Designing a nanobody against a Chloroflexota luciferase domain-containing protein

The target sequence: MSVLNAQNQITAAVLSWEGASAVPHRFGGTEYRLGQRELGHIHGDHLVDIPFPSKVRAEIVAAGEAAPHHILPESGWVSFYLREASDIPRAIALLERSYHIALQQRRRRSSAESGS

The starting nanobody, numbered sequentially along the chain: DVQLVESGGGLVQAGGSLGLSCAASGTTFRVIRVGWYRQAPGKQREMVATSLSEELIRYADSAKGRFTISRDNAKNTVYLQMNSLKPEDTAVYYCNYVYQVTIYSVDRYWGQGTQVTVSS

Co-folded model of the target and the binder:
């Protein structure tokens, strides 16, 4: 199952976020970053893998918004499968959540270094 | 290359309405995201509303239910209709365009800003 042109649409959305970048990922996929931090990646037009802090990941899986990662089910990663066109905005929303968490963690790291 | 012309700002009493517009010219690249941001004195710039591919619209909590972003693609113009204005909406409002240059790159452009002042 896949959604035609999902990789291009999701990549365009992520690139629109300030500080976000995209690079090639293995097997013709795309990896999304904030600086050196990975926000997630997409495999073709069918699967988006996204890392989260463990509490947030547990909430997402419990709410049925994504599945445990397909290879690393005990990790902070989730897998989101693209089966229909309405899954594109859902995948973008999950990636945006990862992006905002990454921004918050960047701000906390900067504040902690100044406060130490 | 790209020029953004904002208009519609001004002075209005609390409870009033204003419509902002931002016309873009000087590019043939596809616009993938448009938005309105604002900055009050002494504060950081904050998102007010963004529109990604027409159907993905986000609003700041402070704007939800009162402000509406819309687009006219034929005129390359984005609008912000602001209703039920409050003194805390006082800020310089900036439009933002993001367009795709390559599969892995975008360019971003900001307007010069238009002042919105809401009096009590």
């Amino acid at each position: 199952m896949s959604v035609l042109n999902a990789q291009n649409q999701i990549t365009a959305a992520v690139l629109s976020w300030e500080g976000a970048s995209a690079v090639p990922h293995r097997f013709g996929g795309t990896e999304y970053r904030l600086g050196q931090r990975e926000l997630g990646h997409i495999h073709g037009d069918h699967l988006v893998d996204i890392p989260f802090p463990s509490k947030v990941r547990a909430e997402i899986v419990a709410a049925g918004e994504a599945a445990p990662h397909h290879i690393l089910p005990e990790s902070g990663w989730v897998s989101f499968y693209l089966r229909e066109a309405s899954d594109i905005p859902r995948a973008i929303a999950l990636l945006e959540r990862s992006y905002h968490i990454a921004l918050q963690q960047r701000r906390r790291r900067s504040s902690a270094e100044s406060g130490s | 290359d790209v020029q953004l012309v904002e208009s519609g700002g001004g002075l209005v009493q609390a409870g009033g309405s204003l419509g902002l517009s931002c016309a873009a010219s000087g590019t043939t690249f596809r616009v993938i995201r448009v938005g309105w941001y604002r900055q009050a004195p002494g504060k950081q710039r904050e998102m007010v509303a963004t529109s990604l591919s027409e159907e993905l619209i986000r609003y700041a909590d402070s704007a939800k239910g009162r402000f509406t972003i819309s687009r006219d693609n034929a005129k390359n113009t984005v609008y912000l209709q602001m209703n039920s204005l409050k003194p805390e909406d006082t800020a310089v409002y900036y439009c933002n365009y993001v367009y795709q240059v390559t599969i892995y790159s975008v360019d971003r452009y900001w307007g010069q800003g238009t002042q919105v002042t809401v009096s009590s």

Every structure and binding outcome here comes from prediction, and nothing has been measured.

The first mutant, Q100->L in the nanobody's CDR3, is predicted to destabilize the complex. Q100 only grazes target A12 and L15, and with leucine there is no reliable binding pose from which to read a cause. The starting design remains the parent.

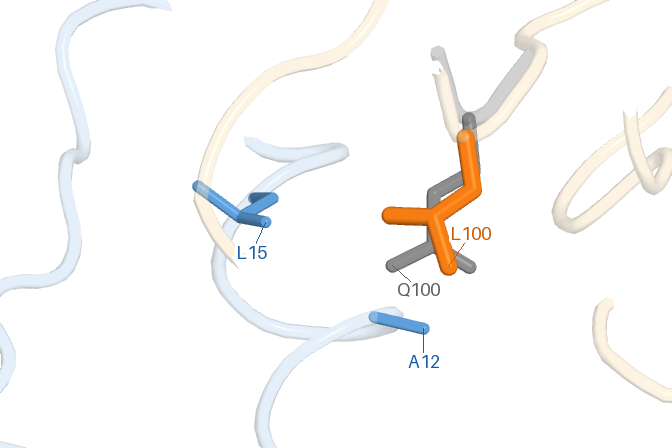
Q100->L near target A12 and L15, with the old side chain gray, the new one orange and target residues blue. Here and below, any dashes link polar atoms that lie close in one sampled model; a bond that most other predictions lack is treated as absent in the text.

I103->Y, also in CDR3, is expected to help. The isoleucine just brushes target N8, T11 and L15, whereas tyrosine rests against N8 and T11 and hydrogen bonds to N8. Nanobody Y104 also gains contact with target V23. A larger ring with a hydroxyl seems to suit this polar stretch of helix, and the mutant becomes the parent.

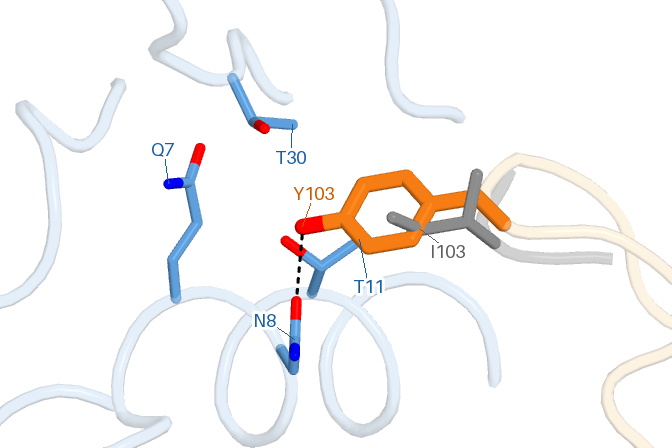
I103->Y with target Q7, N8, T11 and T30.

In CDR1, R33->D is predicted to diminish binding sharply. The arginine lies against target S16 and hydrogen bonds to its backbone, while the aspartate mutant finds no dependable pose. A short acid probably cannot supply the same reach or hydrogen-bond donors. R33 stays.

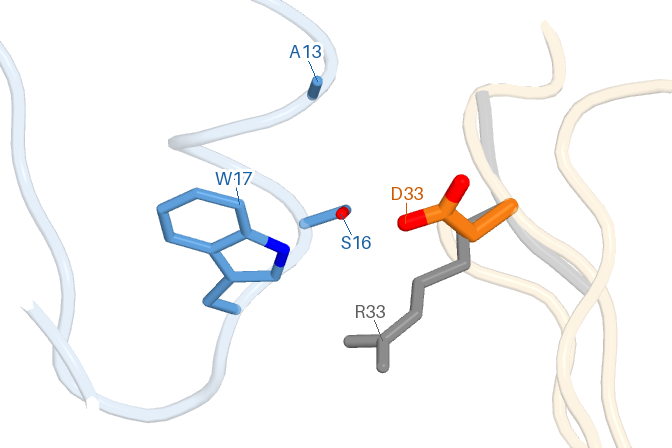
R33->D, with the mutant laid onto the parent's pose, beside target A13, S16 and W17.

Y104->D in CDR3 is expected to hurt badly. The tyrosine covers A22, V23 and P24, a nonpolar stretch of target strand, and with aspartate the placement of the nanobody becomes uncertain. A small charged group is likely a poor cover for that surface, so the parent is unchanged.

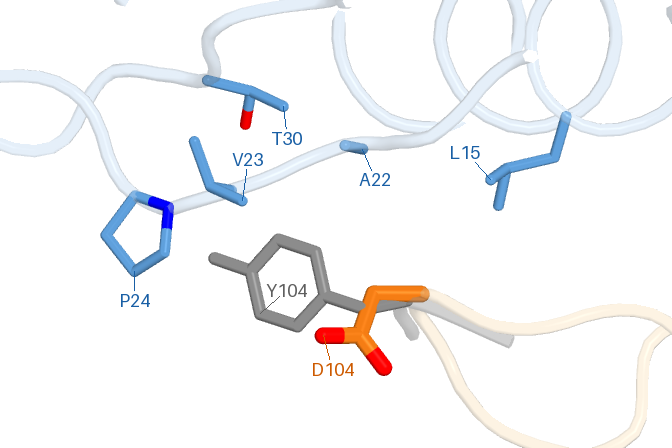
Y104->D with target L15, A22, V23, P24 and T30.

Q100->R is predicted to stabilize the complex. Where glutamine makes only glancing contact, arginine lies along target A12 and hydrogen bonds to both the side chain and backbone of N8. Nanobody Y103 gives up its own bond to N8 in the exchange. Since leucine fared worse here, length combined with polar donors appears to count for more than hydrophobicity. R100 is carried forward.

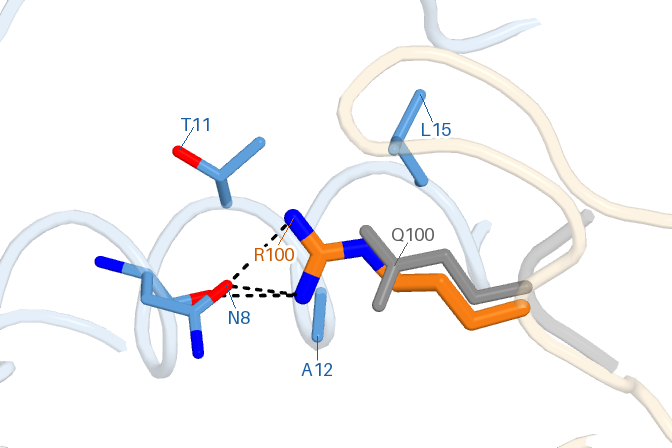
Q100->R with target N8, T11, A12 and L15.

With Y104->R, predicted binding diminishes. Arginine touches the same target residues as tyrosine, A22, V23 and P24, though nanobody L56 loses contact with target P89. Its long chain may substitute only partly for a flat ring on this nonpolar patch. The parent keeps Y104.

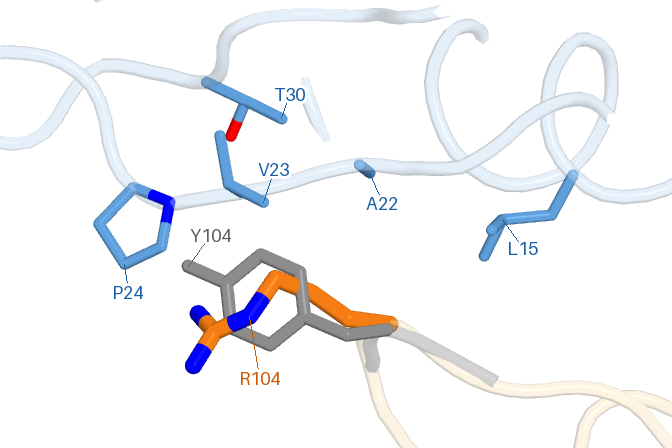
Y104->R beside target L15, A22, V23, P24 and T30.

The CDR3 replacement V98->Y is predicted to destabilize the complex strongly. Both side chains touch target S16, but with tyrosine present, nanobody I32 leaves S16 and R108 loses its hydrogen bonds to the target backbone at S16 and W17. The ring probably crowds its neighbors off the helix, and it is not kept.

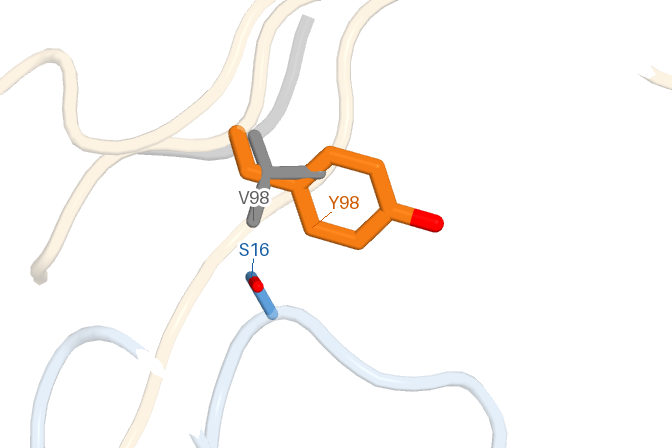
V98->Y with target S16.

V98->Q is also expected to do considerable harm. Glutamine preserves valine's contact with target S16, yet nanobody I32, L56 and Y103 lose touch with target S16, I92 and N8, respectively. Such scattered losses suggest that even a slimmer extension shifts how the nanobody sits. Valine stays.

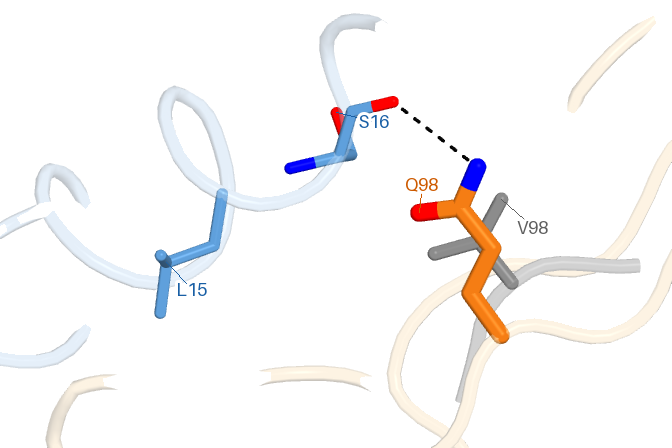
V98->Q with target L15 and S16.

In CDR1, I32->P is predicted to diminish binding. Isoleucine sits against target A12 and S16, while proline makes no lasting contact. Nanobody R100 loses A12 and the N8 backbone, and R108 loses the S16 backbone. New contacts from nanobody R33 to target S16 and from Q44 to target R107 do not make up for this. Proline may both remove a useful side chain and reshape the loop, and the parent retains I32.

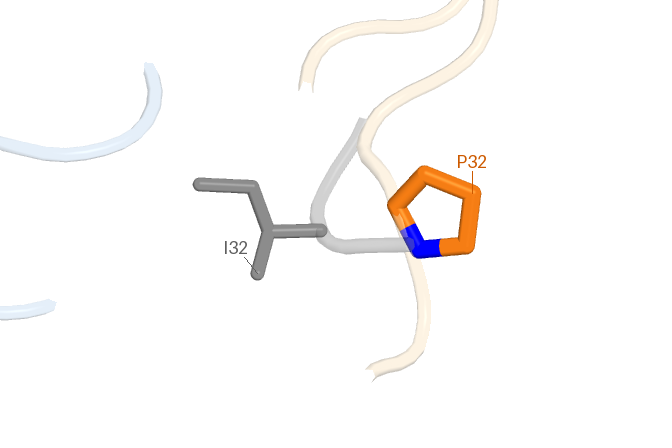
I32->P, with the parent laid onto the mutant's pose and no target residue close enough to draw.

L52->Y in CDR2 is predicted to boost binding. Leucine touches only target A13 in this parent. Tyrosine keeps that contact and adds hydrogen bonds to target W17 and E96, plausibly because its hydroxyl reaches polar partners that leucine cannot use. This mutant is the new parent.

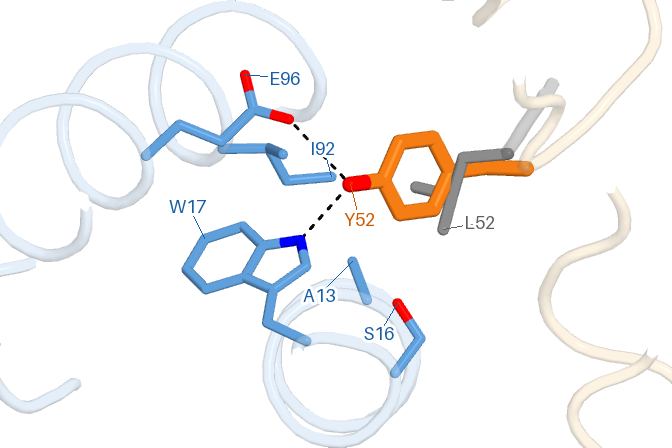
L52->Y with target A13, S16, W17, I92 and E96.

The next mutant combines Y52->H, R100->S and Y103->L and is expected to hurt severely. In the parent, Y52 bonds to target W17 and E96, R100 bonds to N8, and Y103 rests on N8 and T11. The mutant has no trustworthy pose. All three side chains shrink at once, so the loss cannot be assigned to any one of them, and none is adopted.

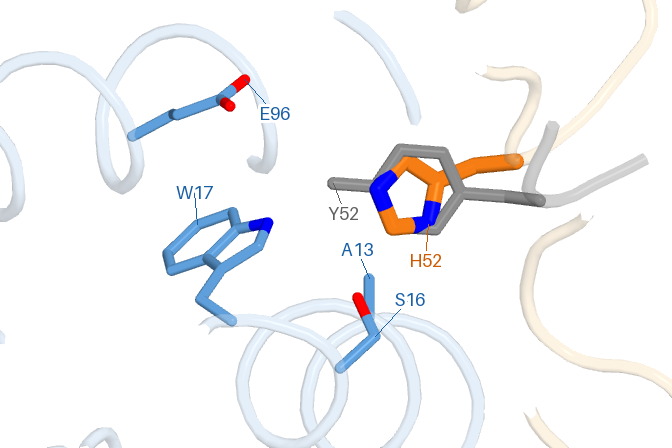
Y52->H with target A13, S16, W17 and E96.

For R108->K in CDR3, the prediction is a much less stable complex. Arginine hydrogen bonds to the target backbone at L15, S16 and W17, where the helix gives way to a loop. Lysine holds only S16. Nanobody Y52 gains a bond to S16, but I32 loses contact with it. The charge is unchanged, which points to arginine's broad, multi-donor guanidinium group as the important feature. R108 remains.

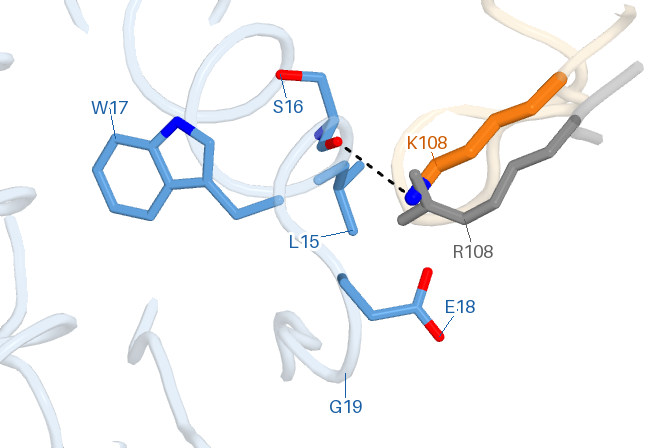
R108->K with target L15, S16, W17, E18 and G19.

Together, R30->E in CDR1, I57->L in CDR2 and S105->T in CDR3 are expected to help. Nanobody positions 30 and 57 have no persistent target contact before or after, and position 105 only skims target L15 in either form. The one gain is between nanobody Y52 and target I92. These contacts do little to explain the result, and no single replacement can be credited. All three enter the parent.

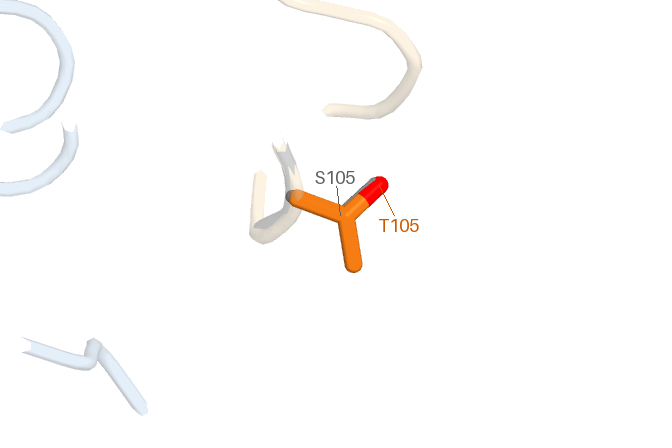
S105->T, with no target residue near enough to be drawn.

R100->G is predicted to destabilize the complex greatly. Glycine loses arginine's hold on target N8 and A12. Nanobody I32 also leaves target S16, and Y52 leaves I92 and E96. New hydrogen bonds from nanobody R33 to the S16 backbone and from Y103 to target T11 do not compensate. The arginine appears to steady the wider interface, and it stays.

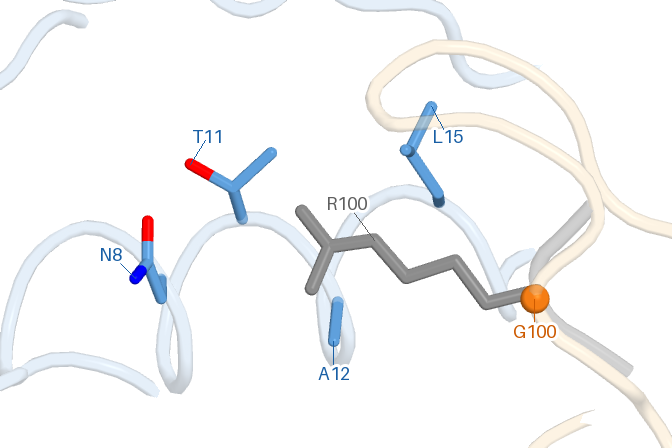
R100->G with target N8, T11, A12 and L15.

Y104->S is expected to hurt. Serine only grazes target L15 and A22, giving up tyrosine's coverage of A22 through P24. Nanobody Y103 gains hydrogen bonds to target T11 and T30, while Y52 loses I92. Taken with the aspartate and arginine mutants, this suggests that the strand prefers a broad, uncharged ring. Y104 is retained.

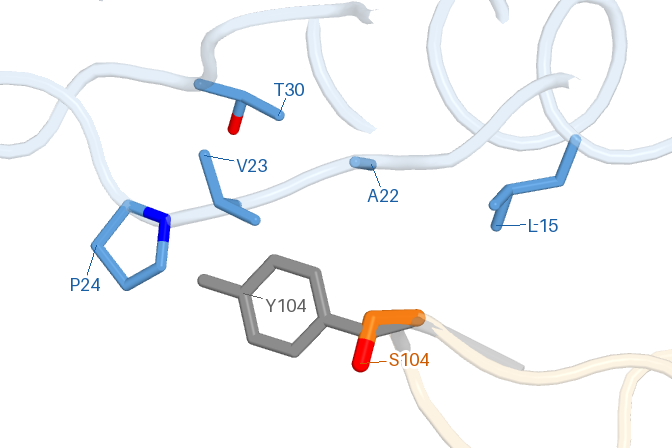
Y104->S with target L15, A22, V23, P24 and T30.

V98->L is predicted to diminish binding substantially. Leucine touches target S16 as valine does, and nanobody R33 and Y52 gain hydrogen bonds to that residue. However, nanobody I32 loses S16, and Y52 loses target W17 and I92. All three larger replacements at position 98 pull I32 away from S16, which implies a tight space whatever the polarity. The parent keeps valine.

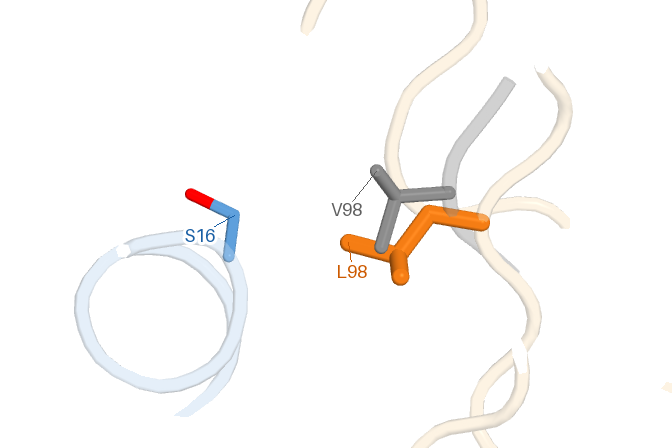
V98->L with target S16.

R33->L is expected to hurt a great deal. Leucine preserves arginine's contact with target S16, but nanobody Y52 trades target I92 and E96 for a bond to S16, and L56 leaves target P89. With both aspartate and leucine faring poorly, arginine's length or charge may help position CDR2, although its direct contact does not show how. The replacement is dropped.

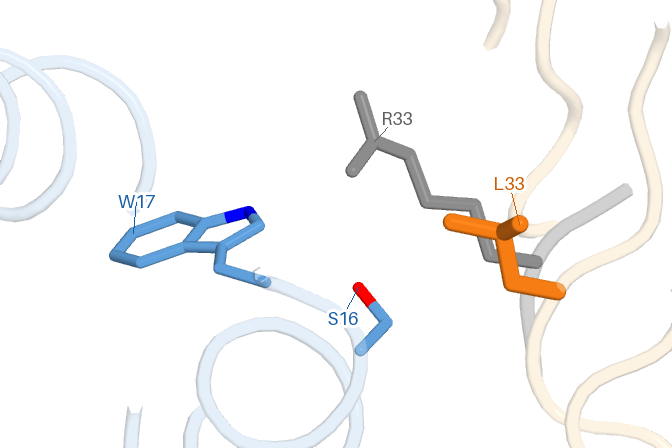
R33->L with target S16 and W17.

The best design carries R30->E, L52->Y, I57->L, Q100->R, I103->Y and S105->T. It has a confidently modelled interface and is predicted to bind far better than the starting nanobody.

Its sequence: DVQLVESGGGLVQAGGSLGLSCAASGTTFEVIRVGWYRQAPGKQREMVATSYSEELLRYADSAKGRFTISRDNAKNTVYLQMNSLKPEDTAVYYCNYVYRVTYYTVDRYWGQGTQVTVSS

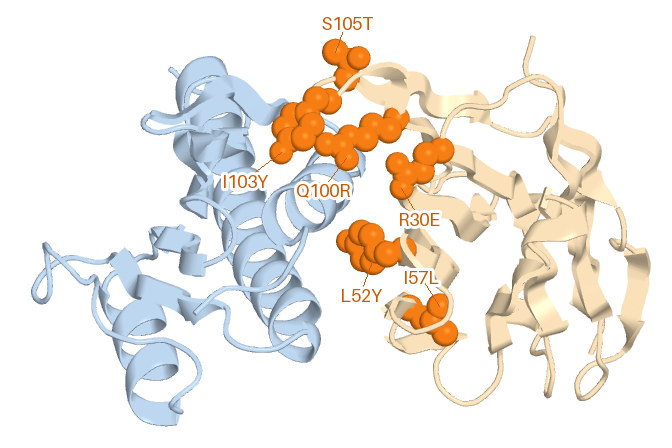
The final complex, with the target pale blue, the nanobody pale orange and side chains that differ from the start as orange spheres.

The predictions favor a binder that wraps the target helix from N8 to S16 and reaches the surfaces on either side. Along that helix, they favor long or large side chains that can hydrogen bond: nanobody R100 and Y103 at target N8, and R108 at the L15 to W17 backbone, with a salt bridge to E18. Around target S16 they favor nanobody I32, R33 and a compact valine at 98.

On one flank, target A22 to P24 is best served by a ring such as nanobody Y104. On the other, nanobody Y52 contacts target A13 and I92 while bonding to W17 and E96. Nanobody V106 on target L15, L56 on P89 and the R58 salt bridge to E96 complete the modelled interface, though no mutant tests them. The predictions argue against larger side chains at nanobody position 98, proline at 32, aspartate or leucine at 33, leucine or glycine at 100, small or charged residues at 104, and lysine in place of R108.